The target is the flagellar biosynthesis repressor FlbT from Hyphomicrobiales.

Target sequence: MRLSLRAGERVYVNGAVLRVDRKVSLELLNDATFLLETHVLQAEAATTPLRQLYFAVQTILMEPANADDARTLCRSLQAGILATVTDPDIAEGVVGAGQLVETGRLIEALKLIRGLYPAEAALMAPAPQAGAVIPELTISSVESPVHPA

Starting nanobody, numbered sequentially along the chain: QVKLEESGGGSVQTGGSLRLTCAASGRYFSDYAVGWFRQAPGKEREFVSGISASGGSTGYADSVKGRFTISRDNAKNTVDLQMNSLKPEDTAIYYCAAEYSDDIIENDIFYQYWGQGTQVTVSS

Predicted starting complex, target first:
């Protein structure tokens, strides 16, 4: 497998962090655990359910001593997300990520979870702002008739 | 989810130009970095060019620098690759790919969404 790194880019490989001072191409001659720095989620950034799931999967990959606990956490987070999520794409993706984790395909699981972030952000975003200015007029203009019994 | 389709491929003579377009459908394309990759028969797929989600950063393989230009139009959900001064060595199937990132990713294994590919053939 070939891994291209730009100048200054860092990669995590089997517990080591490597940084290159110029553009290089690396050939991995055997299977190795690796993750690009741009894809490493810091614990402080695990602020949403999907980012928490991402962090748990990342921990399986980066911290072998904690992998069993991280797998248990991953399953718990998945169950929690599936119990509450209303977006079918997120639900399907979380199931798929879990299947990838169970078969040891951790990099693919991380990639799949990242692809769900925009849908999660849309669920957490406030209503469209252009309508918010007009909703104040709309609320005044569209007063719901309330008929007390 | 993002669906990608490449267009603009075809046959040209050495020194010619082609413009490839990667058109996206689905939600949130403007949040995705886009990469162009190519694969010649019997060779590994290789990075050609990439553009960040905002379009603020671009990258190119050394073999295409100065000849290829990547750009994006998030209003149209497209990314274009202008290929000038084409050489027979540029003959390949060209793929666009998208990944949720604010950076350019040169490694194809990290891209989640892929187009079907478009053939580019450069004759002598």
């Amino acid at each position: 497998m070939r891994l291209s790194l730009r100048a200054g880019e860092r990669v995590y490989v089997n517990g080591a962090v490597l940084r290159v001072d110029r553009k290089v191409s690396l050939e991995l001659l055997n299977d190795a655990t690796f993750l690009l720095e741009t894809h490493v989620l810091q614990a402080e950034a695990a602020t949403t359910p999907l980012r928490q799931l991402y962090f748990a999967v990342q921990t399986i990959l980066m911290e072998p001593a904690n992998a069993d606990d991280a797998r248990t956490l991953c399953r718990s987070l998945q169950a929690g997300i599936l119990a509450t999520v209303t977006d079918p794409d997120i639900a399907e993706g979380v199931v798929g990520a879990g299947q990838l984790v169970e078969t040891g395909r951790l990099i693919e699981a991380l990639k799949l979870i990242r692809g769900l972030y925009p849908a999660e952000a849309a669920l957490m975003a406030p209503a469209p702002q252009a309508g918010a200015v007009i909703p104040e007029l709309t609320i005044s203009s569209v007063e719901s008739p309330v008929h007390p019994a | 989810q993002v669906k990608l389709e490449e267009s603009g491929g075809g046959s040209v003579q050495t020194g010619g130009s082609l413009r490839l377009t990667c058109a996206a459908s689905g939600r949130y394309f403007s949040d995705y970095a886009v990469g162009w990759f190519r694969q010649a028969p019997g060779k590994e797929r290789e990075f050609v060019s990439g553009i960040s989600a905002s379009g603020g950063s671009t990258g190119y393989a050394d073999s295409v620098k100065g000849r290829f230009t990547i750009s994006r139009d998030n209003a149209k959900n497209t990314v274009d690759l202008q290929m000038n001064s084409l050489k027979p060595e540029d003959t390949a199937i060209y793929y666009c790919a998208a990944e949720y990132s604010d950076d350019i990713i040169e490694n194809d294994i990290f891209y989640q969404y892929w187009g079907q590919g478009t053939q580019v053939t450069v004759s002598s």

Nothing here was measured experimentally; all structures and binding effects are computational predictions.

## Variant 1

Does the Y32->F, Q112->M variant retain less affinity than the starting design?

Prediction: No, it holds more, and becomes the parent. In CDR1, F32 gives up tyrosine's hydrogen bond to the target's G115 backbone but lies against G115 and P118. In CDR3, M112 keeps contact with target K111 and adds L112. Better nonpolar packing at either position may explain the gain.

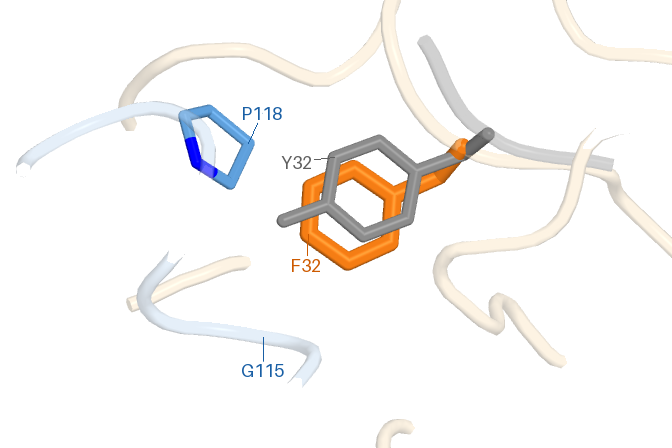
Y32->F beside target G115 and P118, with old side chains gray, new ones orange and target residues blue. Dashes in these pictures mark polar contacts in a single prediction; the text follows the consensus of the predictions, so the two can differ.

## Variant 2

How do D103->K and E106->Y affect binding strength?

Prediction: It decreases. Binder D103 forms a salt bridge with target R6, whereas K103 only grazes target T38. Y106 rests against R6, but placing lysine near that arginine is probably unfavorable.

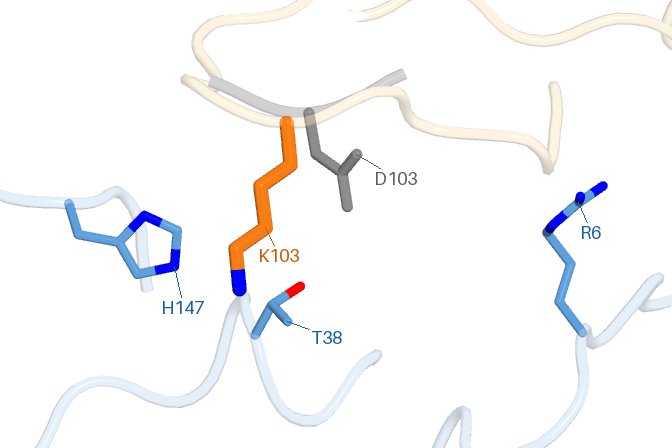
D103->K with target R6 and T38.

## Variant 3

What would you expect F32->D and Y100->L to do to binding, if anything?

Prediction: Probably weaken it greatly. The complex cannot be modelled reliably. In the parent, both rings touch target P118, and Y100 in CDR3 also meets target R114 and Y117. A carboxylate and a smaller leucine likely cover this helical patch poorly.

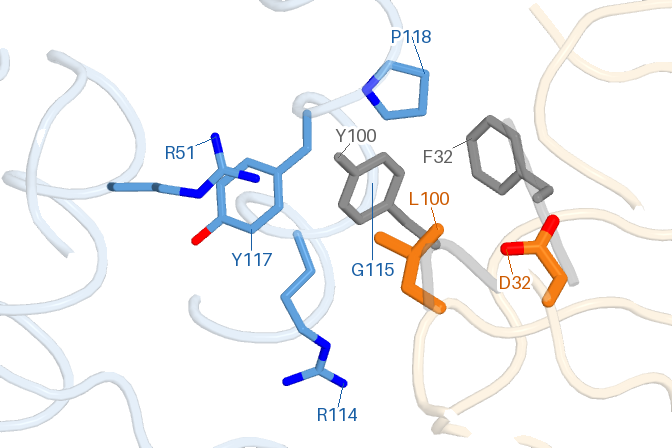
Y100->L and F32->D near target R114, Y117 and P118.

## Variant 4

Does the F32->L, F110->Q variant have less affinity than the parent?

Prediction: Yes, it has less. L32 makes no lasting target contact. In CDR3, F110 sits among the target's F34, L36, H39 and I107, while Q110 reaches only L36 and H39. A polar amide seems ill suited to this largely hydrophobic site, though either mutation could be responsible.

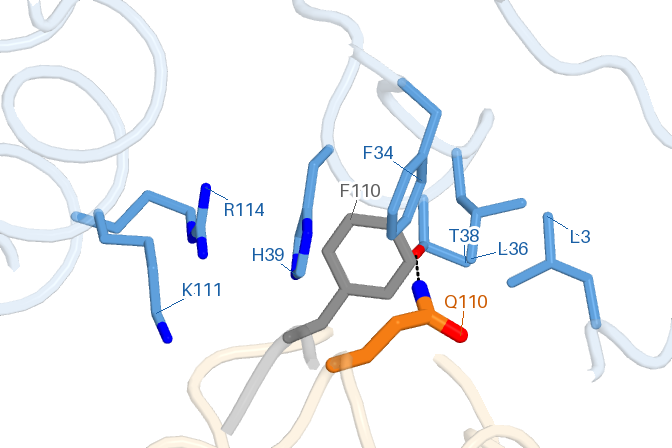
F110->Q with target F34, L36 and H39.

## Variant 5

What impact do Y100->Q and F110->P have on binding strength?

Prediction: It falls sharply, and the binder's placement becomes uncertain. The rings that cover target P118 and F34 disappear together, and proline may also distort CDR3.

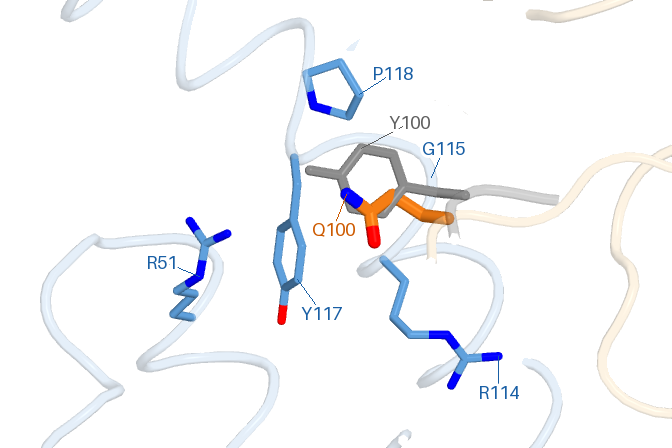
Y100->Q near target R114, Y117 and P118.

## Variant 6

What might D31->G, Y100->F and I109->L do to binding?

Prediction: Probably weaken it severely. No dependable complex emerges. Glycine removes the side chain touching target P118, F100 lacks tyrosine's hydroxyl, and leucine moves the branch point of a side chain lying against target M1 and F34. The parent's contacts do not explain so large a loss.

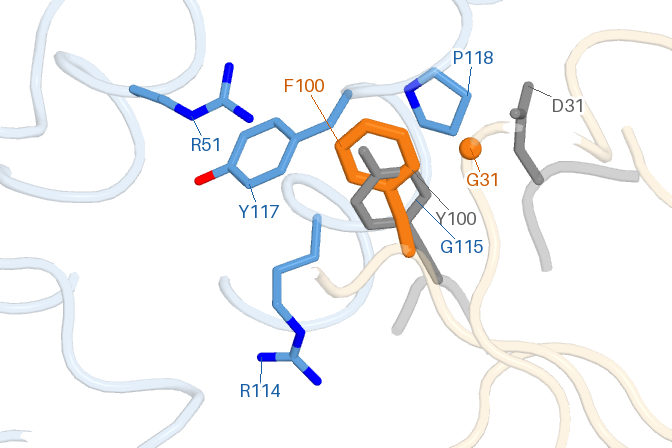
Y100->F and D31->G near target R114, Y117 and P118.

## Variant 7

Does the I105->P, N107->D variant retain less affinity than the parent?

Prediction: Yes, it retains less. Binder position 105 loses its contact with target T38. D107 keeps asparagine's hydrogen bond to the target's S4 backbone and adds another to S4, yet binder F110 loses target I107. Proline's rigidity or the new charge may unsettle the loop.

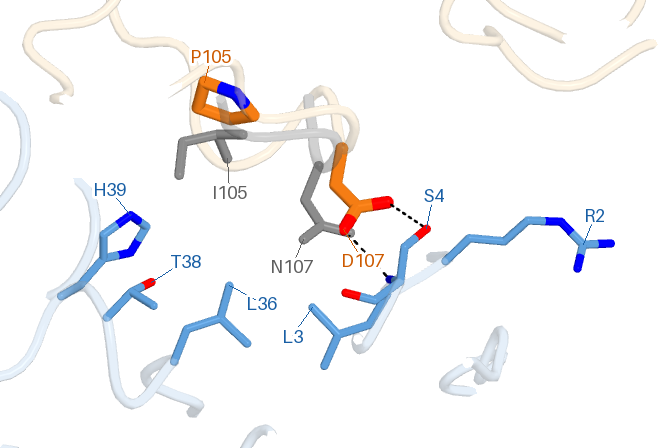
N107->D and I105->P with target L3, S4 and T38.

## Variant 8

How does binding strength respond to Y28->F and Y100->L?

Prediction: It drops steeply, with no trustworthy binding arrangement. Y28 in CDR1 lies on the target's P118, A119 and A122, a nonpolar surface that should accept phenylalanine. Suspicion therefore falls on Y100->L, shared with variant 3.

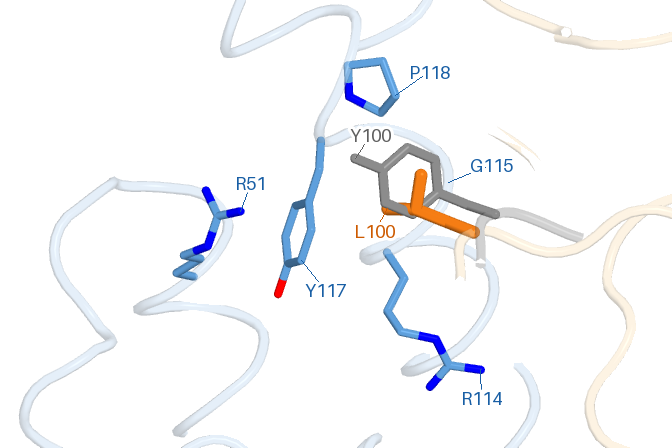
Y100->L near target R114, Y117 and P118.

## Variant 9

What would you expect from E99->D, D103->G and I109->V?

Prediction: Probably stronger binding, so this becomes the parent. The shorter D99 keeps the salt bridge to target R114 and adds a hydrogen bond to target H39. V109 preserves isoleucine's contacts, while G103 gives up the salt bridge to target R6. Binder Y100 and F110 gain backbone hydrogen bonds to R114, suggesting that the mutations together seat CDR3 better.

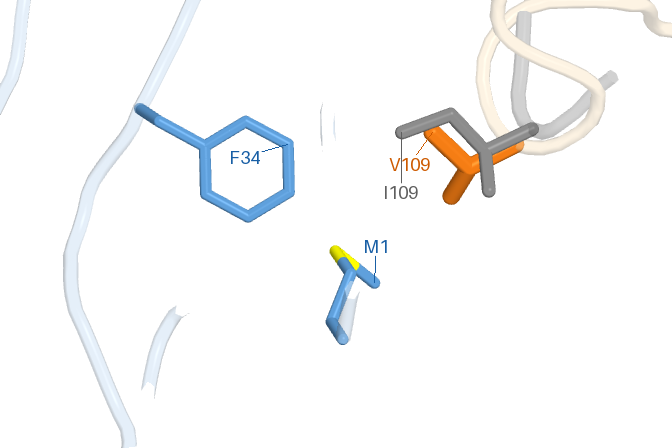
I109->V with target M1 and F34.

## Variant 10

Does the Y100->S, V109->N, F110->I variant hold less affinity than the parent?

Prediction: Yes, far less, and its position on the target is unresolved. Both aromatic rings are gone, and a polar amide replaces the valine against target M1 and F34. Lost hydrophobic packing is the likely cause.

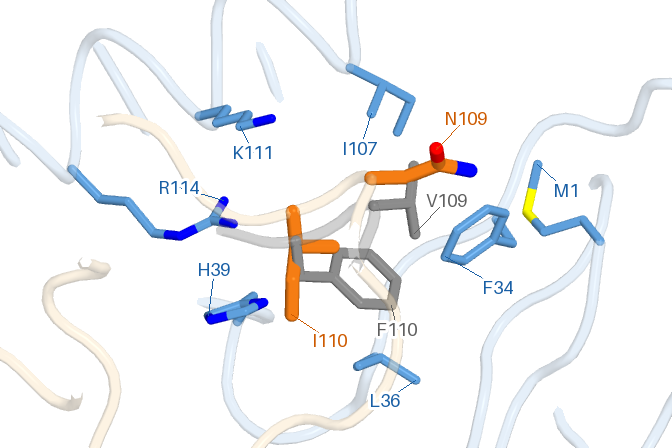
F110->I and V109->N near target M1, F34, L36 and I107.

## Variant 11

What is the impact of D31->E and E106->Y on binding strength?

Prediction: It is essentially unaffected, and the parent stays. E31 touches target P118 as aspartate does. Y106 trades a salt bridge with target K23 for contact with target R6, while binder D62 pairs with K23, perhaps compensating. This points toward D103->K as the liability in variant 2, although the parents differ.

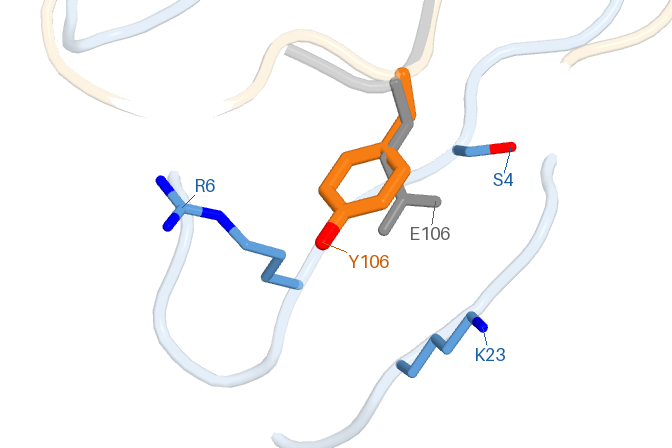
E106->Y with target S4, R6 and K23.

## Variant 12

What, if anything, should Y100->M and I104->W do to binding?

Prediction: Probably weaken it greatly. M100 still touches target R114, Y117 and P118 but loses the backbone hydrogen bond to R114. W104 engages target R6 more closely than isoleucine does, and the binder shifts. The missing tyrosine or the bulky tryptophan may spoil the fit.

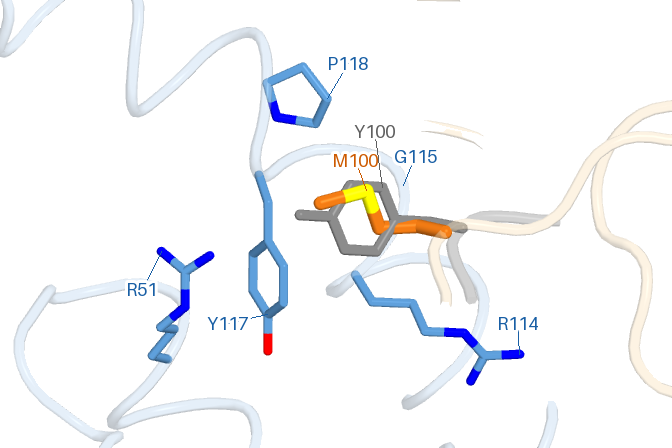
Y100->M with target R114, Y117 and P118.

## Variant 13

Does the N107->W, V109->L variant keep less affinity than the parent?

Prediction: Yes, much less, and no binding mode is convincing. Binder N107 fits against the target's strand at L3 and S4, where tryptophan may be too large. L109 also appears in variant 6, so its shape may contribute.

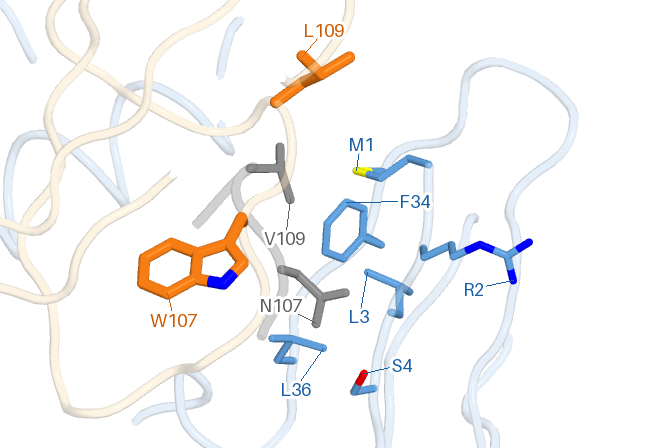
V109->L and N107->W near target M1, L3, S4 and F34.

## Variant 14

How do Y28->F, D31->K and Y100->S affect binding strength?

Prediction: It decreases. F28 and K31 preserve their predecessors' contacts. S100 hydrogen-bonds to the target's R114 backbone but loses the ring's packing against R114, Y117 and P118, the likeliest cost. Binder D99 also loses its hydrogen bond to target H39.

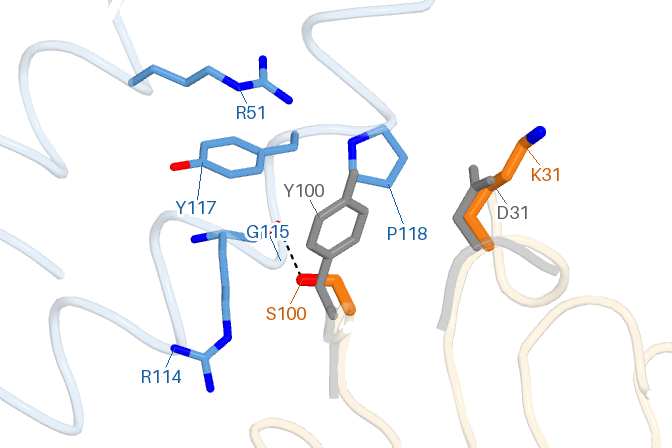
Y100->S and D31->K with target R114, Y117 and P118.

## Variant 15

What would you expect R27->S and Y28->V to do to binding?

Prediction: Probably weaken it. Binder R27's salt bridges to target D87 and D89 give way to serine touching target P118. V28 loses tyrosine's hold on target P118, A119 and A122, perhaps because it is too short. Neighboring CDR1 contacts also slip.

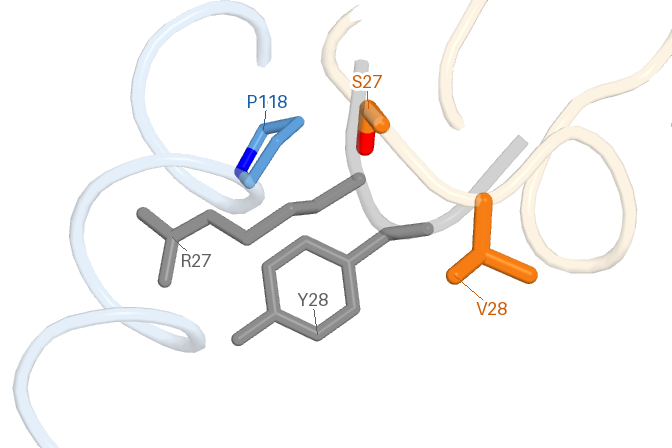
R27->S and Y28->V near target P118, with the old binder overlaid on the new pose.

## Variant 16

Does the G103->D, I105->T variant retain less affinity than the parent?

Prediction: No, it holds more, and both mutations are kept. D103 restores the salt bridge to target R6 and adds a backbone hydrogen bond to target T38. The smaller T105 keeps target L36 but releases H39. Binder Y100 and S101 gain hydrogen bonds to target R51 and T38, respectively. These polar contacts may outweigh binder R27's lost salt bridges.

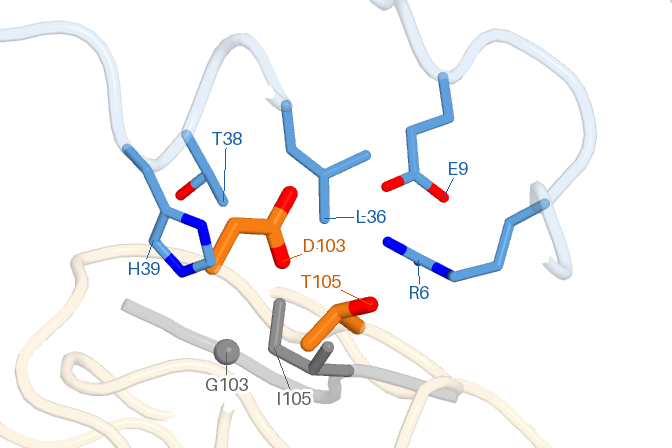
I105->T and G103->D with target R6, L36, T38 and H39.

## What the target favors

Variant 16 is the best design overall, with far stronger predicted binding than the start. It carries Y32->F, E99->D, I105->T, I109->V and Q112->M.

Final sequence: QVKLEESGGGSVQTGGSLRLTCAASGRYFSDFAVGWFRQAPGKEREFVSGISASGGSTGYADSVKGRFTISRDNAKNTVDLQMNSLKPEDTAIYYCAADYSDDITENDVFYMYWGQGTQVTVSS

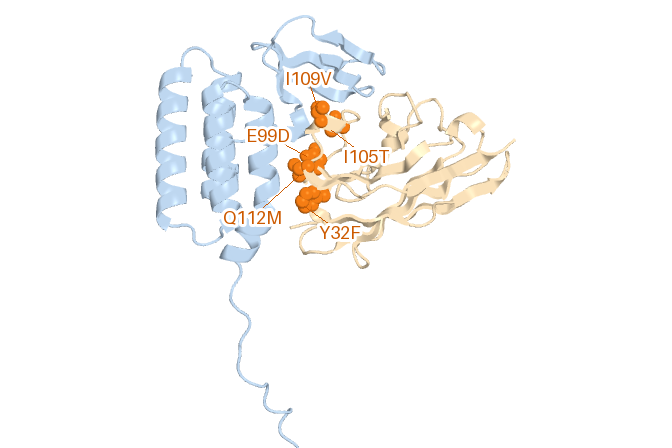
The final complex, with the target pale blue, the binder pale orange and side chains that differ from the start as orange spheres.

The predictions favor aromatic binder residues on two patches: Y28, F32 and Y100 around target P118, and F110 among target F34, L36, H39 and I107. Every variant replacing Y100 or F110 fares worse, though each carries other mutations too.

Around these rings, the models favor aspartates at binder positions 99 and 103, facing target R114 and R6, and a compact N107 against the target's S4 backbone. Valine or isoleucine suits binder position 109, threonine fits at 105, and methionine at 112 lies along target K111. Binder positions 31 and 106 appear more forgiving.

The predicted losses argue against stripping those rings, or placing lysine at binder position 103, tryptophan at 104 or 107, leucine at 109, or proline at 105 or 110.